Side-chain replacements in a minibinder for a polymerase beta nucleotidyltransferase domain

The target was a polymerase beta nucleotidyltransferase domain-containing protein from Actinomycetota.

Target sequence: MIVVIPGALRGEIIDVLRGAGARFAFLHGSRASGACRPDSDVDVAAWWPGRAPQSFDVLLPPCVDLMVLNHAPLELAGRVALGGVLLFDDDPPARVHWVATTRKIYADELPRIRRSHREFMESMLRGR

Starting binder sequence: HETLEEFAKRVARLAARKPLTIFNFEYYHTELVMGAEKKGIEIPSEEELRERFLEYVLKYIAEQ

Structure prediction before any mutation:
């Protein structure tokens, strides 16, 4: 699949994430699947080998929405592990391990994840 | 420095940009709690902060 983001923006994202200490990152969401709209954000997910930052502490261009995989809920991390497009990988053993582990856990937990989402949406409708 | 209310609202604006799912909500709530701890901002119980945060997220979704 051909990822649709400008080369200069791609390079800036990679440079910023590397400078912040991330070891690998993925493009995900509509731009990774090719289902993007013209006004879509660029969804990026990244992983840190130790203490990870909060997404809002990494200075990225305004059109970029960062997800820190280290503390992302399993549903979000699992989708990235299955369908994310690799932007860079400075630690292949860590990336391979994270992807394999996350995919396994996600597949095992998928029915519970779907049930949790349904219950949350129902509670929102009944709450104020 | 930034107050808890100011910080929680800033994070809620980020959360409101995403579809309202338990997964997106939990992600930004975790970011808020971790961020407050890192910044040395005192929080009430995590449950009380969660309720306030949800109110801000819903408000900003309604404003879109």
């Amino acid at each position: 699949m051909i990822v649709v983001i400008p080369g200069a923006l791609r390079g800036e994202i990679i440079d910023v994430l590397r400078g912040a200490g991330a070891r690998f990152a993925f493009l995900h969401g509509s731009r990774a699947s090719g289902a993007c709209r013209p006004d879509s954000d660029v969804d990026v997910a990244a992983w840190w080998p130790g203490r990870a930052p909060q997404s809002f502490d990494v200075l990225l261009p305004p059109c970029v929405d960062l997800m820190v995989l280290n503390h992302a809920p399993l549903e979000l991390a699992g989708r990235v592990a299955l369908g994310g497009v690799l932007l860079f990988d400075d630690d292949p053993p860590a990336r391979v391990h994270w992807v394999a582990t996350t995919r396994k856990i996600y597949a095992d937990e998928l029915p519970r994840i779907r049930r949790s989402h349904r219950e949350f949406m129902e509670s929102m409708l009944r709450g104020r | 420095h930034e107050t808890l209310e100011e910080f929680a609202k800033r994070v809620a604006r980020l959360a409101a940009r995403k579809p309202l799912t338990i997964f997106n909500f939990e992600y930004y709530h975790t970011e808020l709690v971790m961020g407050a701890e890192k910044k040395g901002i005192e929080i009430p119980s995590e449950e009380e902060l969660r309720e306030r945060f949800l109110e801000y997220v819903l408000k900003y979704i309604a404003e879109q």

Every structure and binding effect described here was predicted by computation, and none was measured.

The first trial made the binder replacements R10I and K39R, and the design ranked better. In the first helix, R10 had only grazed target F56, and I10 made no lasting contact. In the second helix, R39 formed a salt bridge with target D57 that K39 had lacked. Arginine's long reach and broad charged tip suit a carboxylate, so this bridge plausibly explained the gain, although neither replacement was tested alone. The pair became the baseline, the design against which subsequent changes were compared.

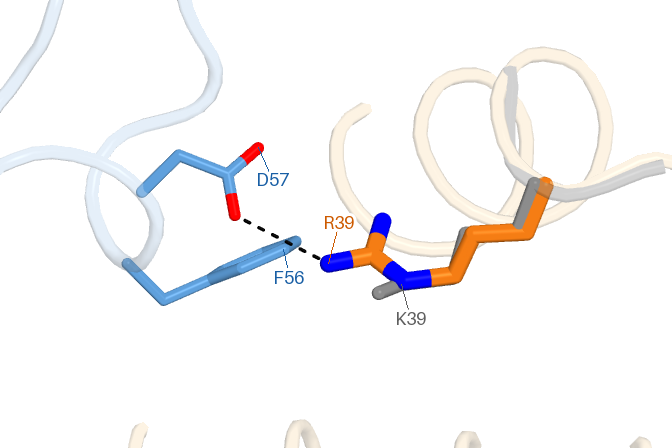
K39R near target F56 and D57, with the old side chain in gray, the new one in orange and target residues in blue. These views use one predicted model apiece and draw its polar contacts as dashes; the discussion ignores those that don't recur across predictions.

With V11N, in the first helix, predicted affinity was far lower. V11 had rested against target F56, whereas the variant could not be placed reliably on the target. A polar amide was probably a poor substitute for a hydrophobic side chain beside an aromatic ring.

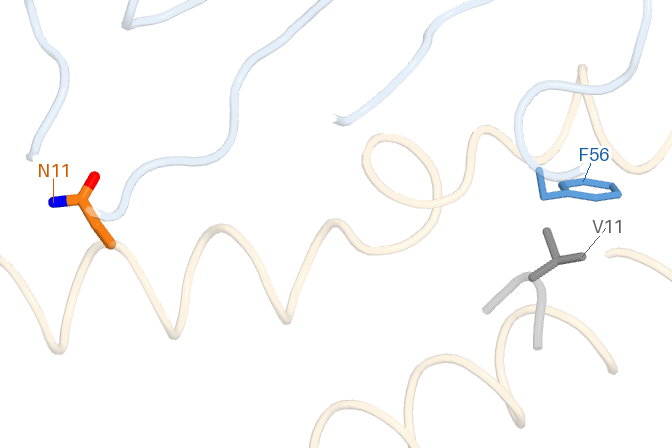
V11N overlaid on the baseline pose, beside target F56.

The next trial combined F7L in the first helix with A36S in the second, and the calculation strongly disfavored it. F7 had lain against target F56, while A36 had no persistent partner on the target. No dependable complex emerged, so the effects of shrinking one side chain and making the other polar could not be separated.

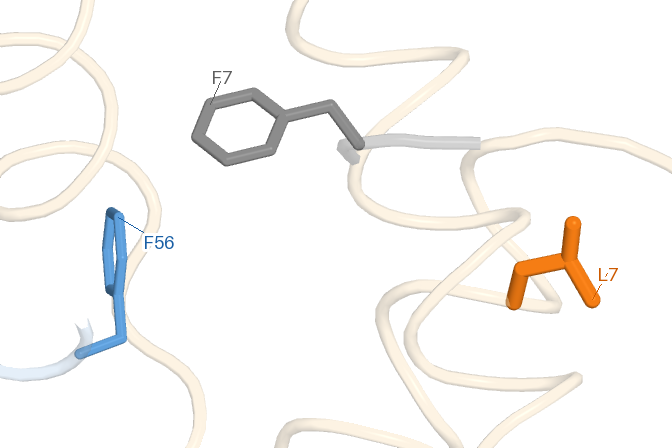
F7L overlaid on the baseline pose, beside target F56.

P44D, in the loop after the second helix, ranked better. Neither proline nor aspartate made stable contact with the target. Elsewhere, binder F25 regained a contact with target F120 lost in the first trial, and binder E31 lost a backbone hydrogen bond to target Q54. These shifts did not clearly explain the improvement, though a more flexible loop may have helped. D44 joined I10 and R39 in the baseline.

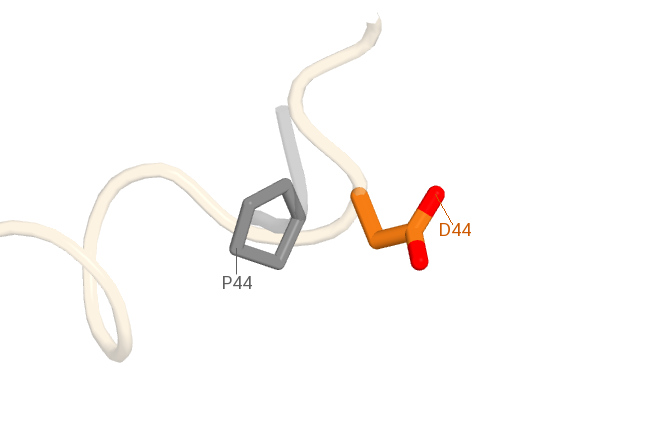
P44D, with no target residue near enough to be drawn.

Replacing two second-helix glutamates, through E26F and E31H, gave a far lower predicted affinity. E26 had merely brushed target P73. E31, by contrast, had nestled against target Q54, S55, F56 and H71, forming hydrogen bonds with H71 and with both the side chain and backbone of S55. The variant's position was uncertain. Disruption of this network was the likelier cause, but F26 could also have contributed.

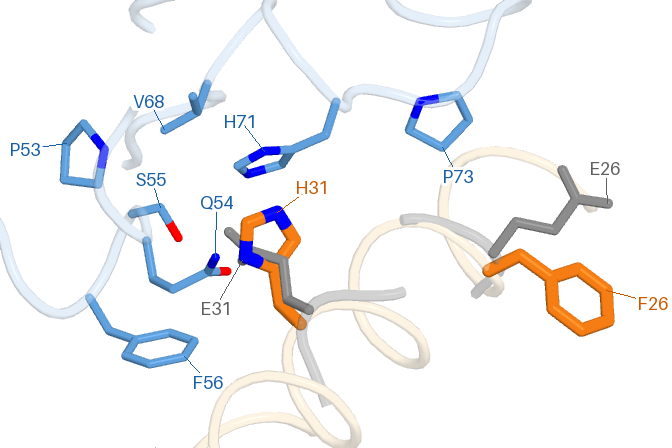
E31H and E26F with target residues including Q54, S55, F56, H71 and P73.

L20Y, in the loop between the first two helices, and I22L, early in the second helix, together ranked far worse. L20 had contacted target F120 and M124, and I22 had contacted target H117 and F120. The calculation found no trustworthy arrangement for the variant. Either the added bulk and hydroxyl of tyrosine or the different branching of leucine might have spoiled the fit to this largely hydrophobic patch.

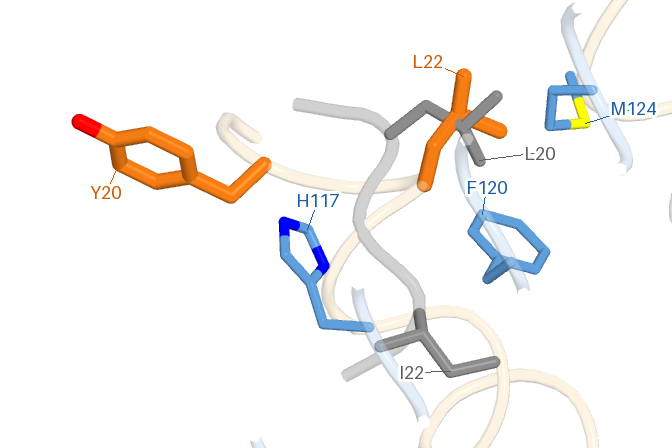
L20Y and I22L overlaid on the baseline pose, near target H117, F120 and M124.

F23W, in the second helix, left predicted affinity essentially unchanged. Tryptophan lay against target E75, L76, I113 and H117, just as phenylalanine had. The site apparently accommodated a larger aromatic ring without rewarding it, and the baseline kept F23.

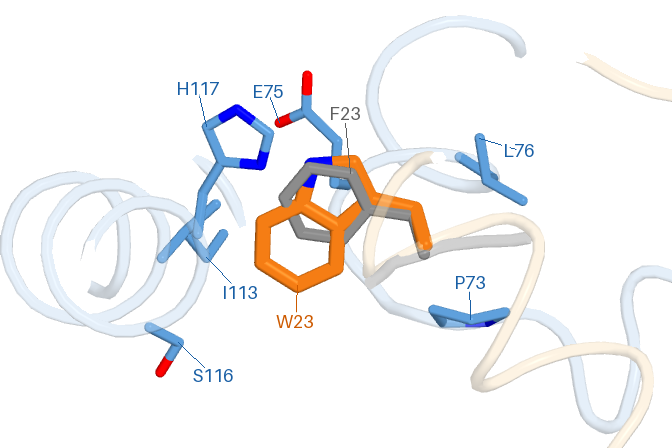
F23W among target P73, E75, L76, I113, S116 and H117.

I22F together with R39K was strongly disfavored by the calculation. F22 retained isoleucine's contacts with target H117 and F120, but the return to lysine removed the salt bridge to target D57. This mirrored the first trial and suggested that R39 mattered, although this pair alone could not exclude a cost from the larger ring.

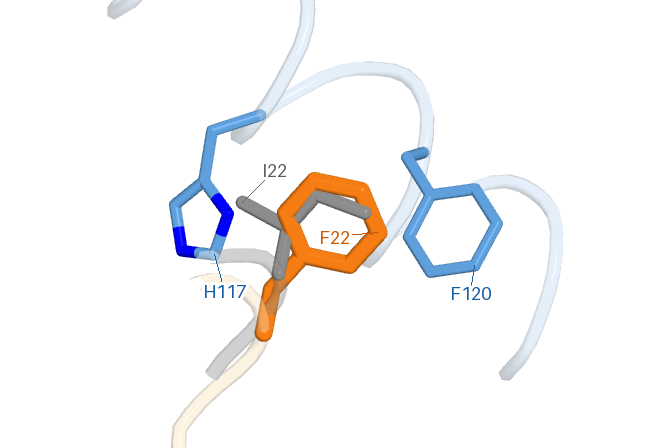
I22F beside target H117 and F120.

The design carrying E26Q and M34Y, both in the second helix, ranked far worse. Q26 skimmed target P73 much as E26 had. M34 had fitted against target Q54 and H71, whereas Y34 left H71 and scarcely reached Q54. Binder V11 also lost contact with target F56, and binder E31 no longer sat snugly against target S55. A rigid ring may have been unable to follow the surface as flexible methionine did, though the lost charge at position 26 was another possible cause.

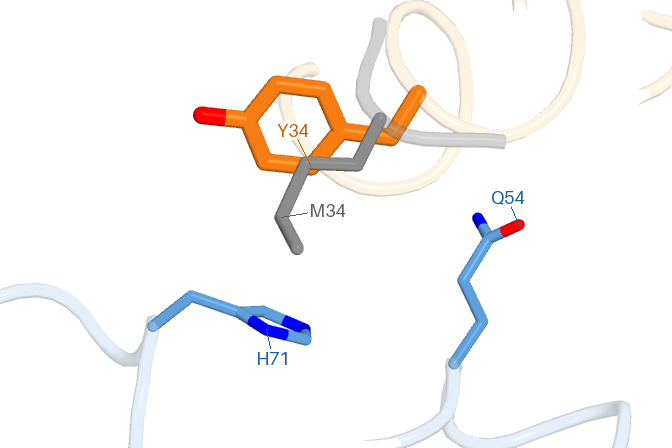
M34Y beside target Q54 and H71.

Predicted affinity was far lower with E26K and E31F, and the binder's placement was unreliable. Lysine reversed the charge near target P73, and phenylalanine could not reproduce the hydrogen bonds of E31 to target S55 and H71. Both trials that replaced E31 thus pointed to a need for glutamate, with the reservation that both also changed E26.

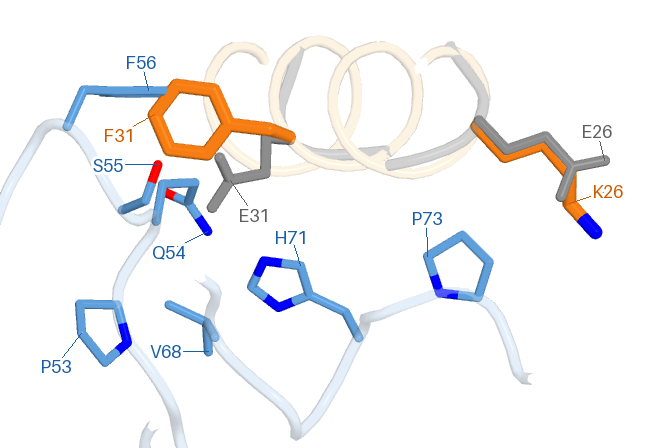
E31F and E26K overlaid on the baseline pose, near target Q54, S55, F56, H71 and P73.

K38Y, late in the second helix, ranked worse. In the baseline, K38 formed a salt bridge with target D57, as its neighbor R39 did. Tyrosine gave up that bridge for a glancing contact with target R51, and binder L20 lost touch with target M124. The missing positive charge was the simplest explanation.

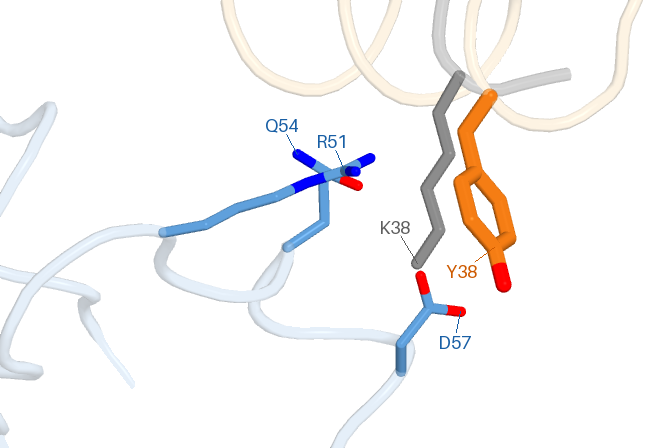
K38Y near target R51, Q54 and D57.

The calculation favored the combination of F7L and I10R in the first helix. L7 preserved phenylalanine's contact with target F56, and the restored R10 brushed the same ring, while binder E31 lost its contact with it. These small changes did not account for the gain or assign it to either replacement. Leucine was evidently acceptable here, so the earlier result with F7L probably reflected A36S or the different background. The baseline now carried L7, R39 and D44, with the original arginine at position 10.

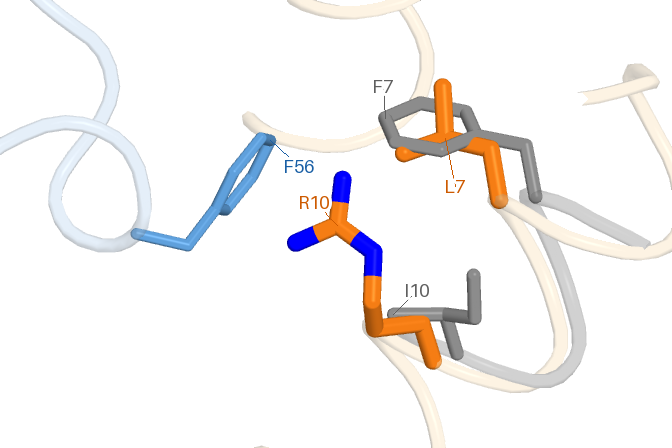
F7L and I10R beside target F56.

I22F, this time alone, ranked about the same as the baseline and was not adopted. The ring stayed against target F120 and exchanged contact with target H117 for S116. This tolerance strengthened the inference that R39K had caused the earlier drop, although the baseline had changed in between.

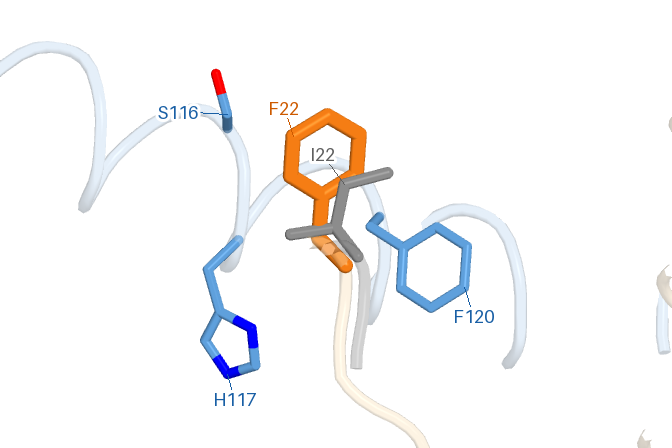
I22F near target S116, H117 and F120.

T21M, in the first loop, and Y28K, in the second helix, were strongly disfavored as a pair. T21 had leaned on target H117, and Y28 had formed a hydrogen bond with target D65. The variant yielded no credible binding geometry. Lysine might have been expected to suit an aspartate, but binder K18 already paired with D65, and the tyrosine ring may have supported the fold. The longer methionine could also have been responsible.

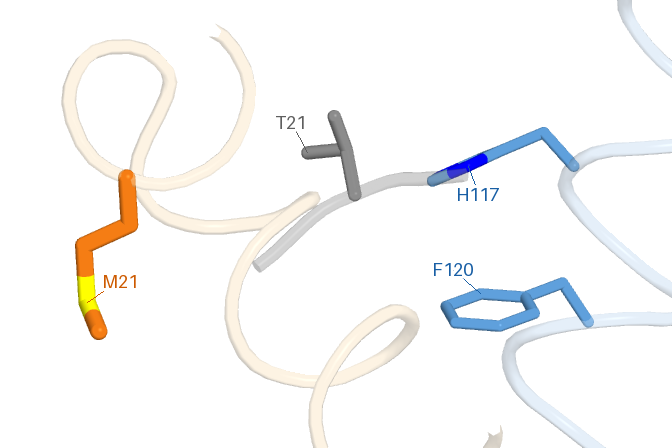
T21M overlaid on the baseline pose, near target H117 and F120.

With V11I in the first helix and K38H in the second, predicted affinity was lower. I11 maintained valine's contact with target F56, although binder L14 lost its own, and binder R17 lost a hydrogen bond to the backbone of target P62. H38 formed hydrogen bonds with target R51 and Q54 in place of the salt bridge to D57. As with K38Y, the new contacts apparently failed to make up for the lost charge, though V11I may have shared the blame.

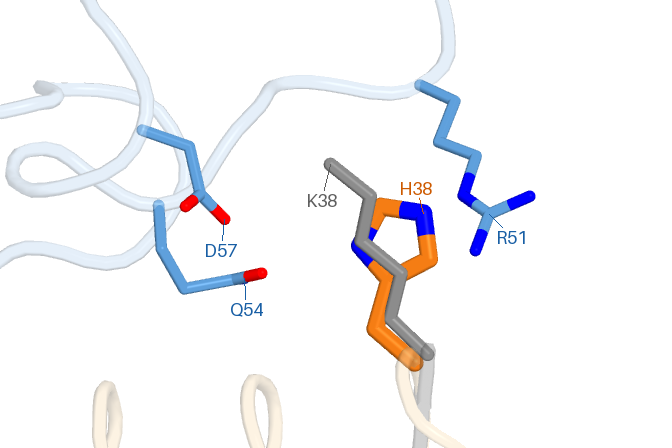
K38H near target R51, Q54 and D57.

L20F with T21E, both in the first loop, made no appreciable difference to the ranking. F20 kept the contact with target F120 and also reached target M124, while E21 gave up threonine's contact with target H117 and only grazed target R79. The effects may have offset each other, or both may have been small. Neither replacement was retained.

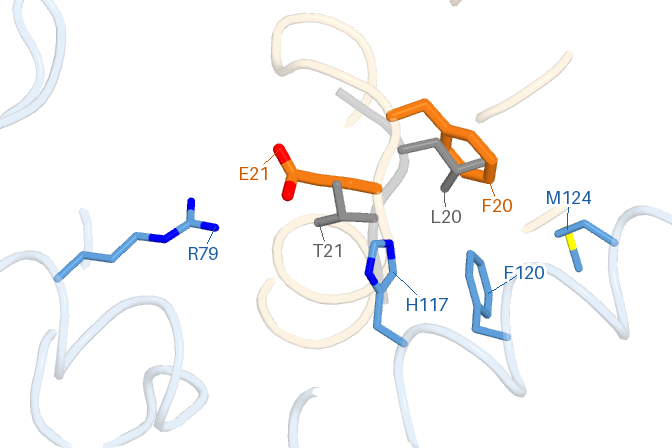
L20F and T21E near target R79, H117, F120 and M124.

The best design overall carried F7L, K39R and P44D. It ranked far better than the starting binder, and its interface was predicted with confidence.

Final binder sequence: HETLEELAKRVARLAARKPLTIFNFEYYHTELVMGAEKRGIEIDSEEELRERFLEYVLKYIAEQ

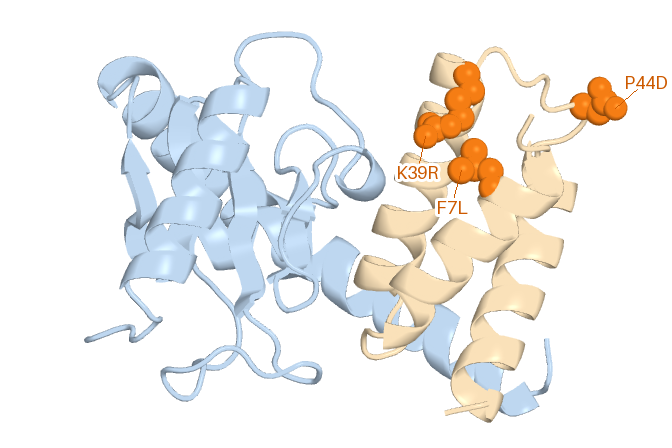
The final complex, with the target in pale blue, the binder in pale orange and side chains that differ from the start as orange spheres.

For this target, the predictions favored hydrophobic binder residues at positions 7, 11 and 14 around target F56, and positive K38 and R39 facing target D57. They favored keeping the second helix's fitted surface: E31 bonded to target S55 and H71, flexible M34 against Q54 and H71, and Y28 bonded to D65. Phenylalanine or tryptophan served at position 23, and positions 20 and 22 each tolerated phenylalanine beside target F120. Binder K18, paired with target D43 and D65, Y27, set against target M67 and H71 to P73, and L54 and L58, against target M124, also carried the modelled interface but were never varied. Away from the interface, aspartate was preferred to proline at position 44.

The calculations argued against asparagine at position 11 and against giving up the charge at position 38. Less certainly, because the evidence came from paired replacements, they disfavored lysine at positions 28 and 39, rings at positions 26, 31 and 34, serine at position 36, and the combination of Y20 with L22.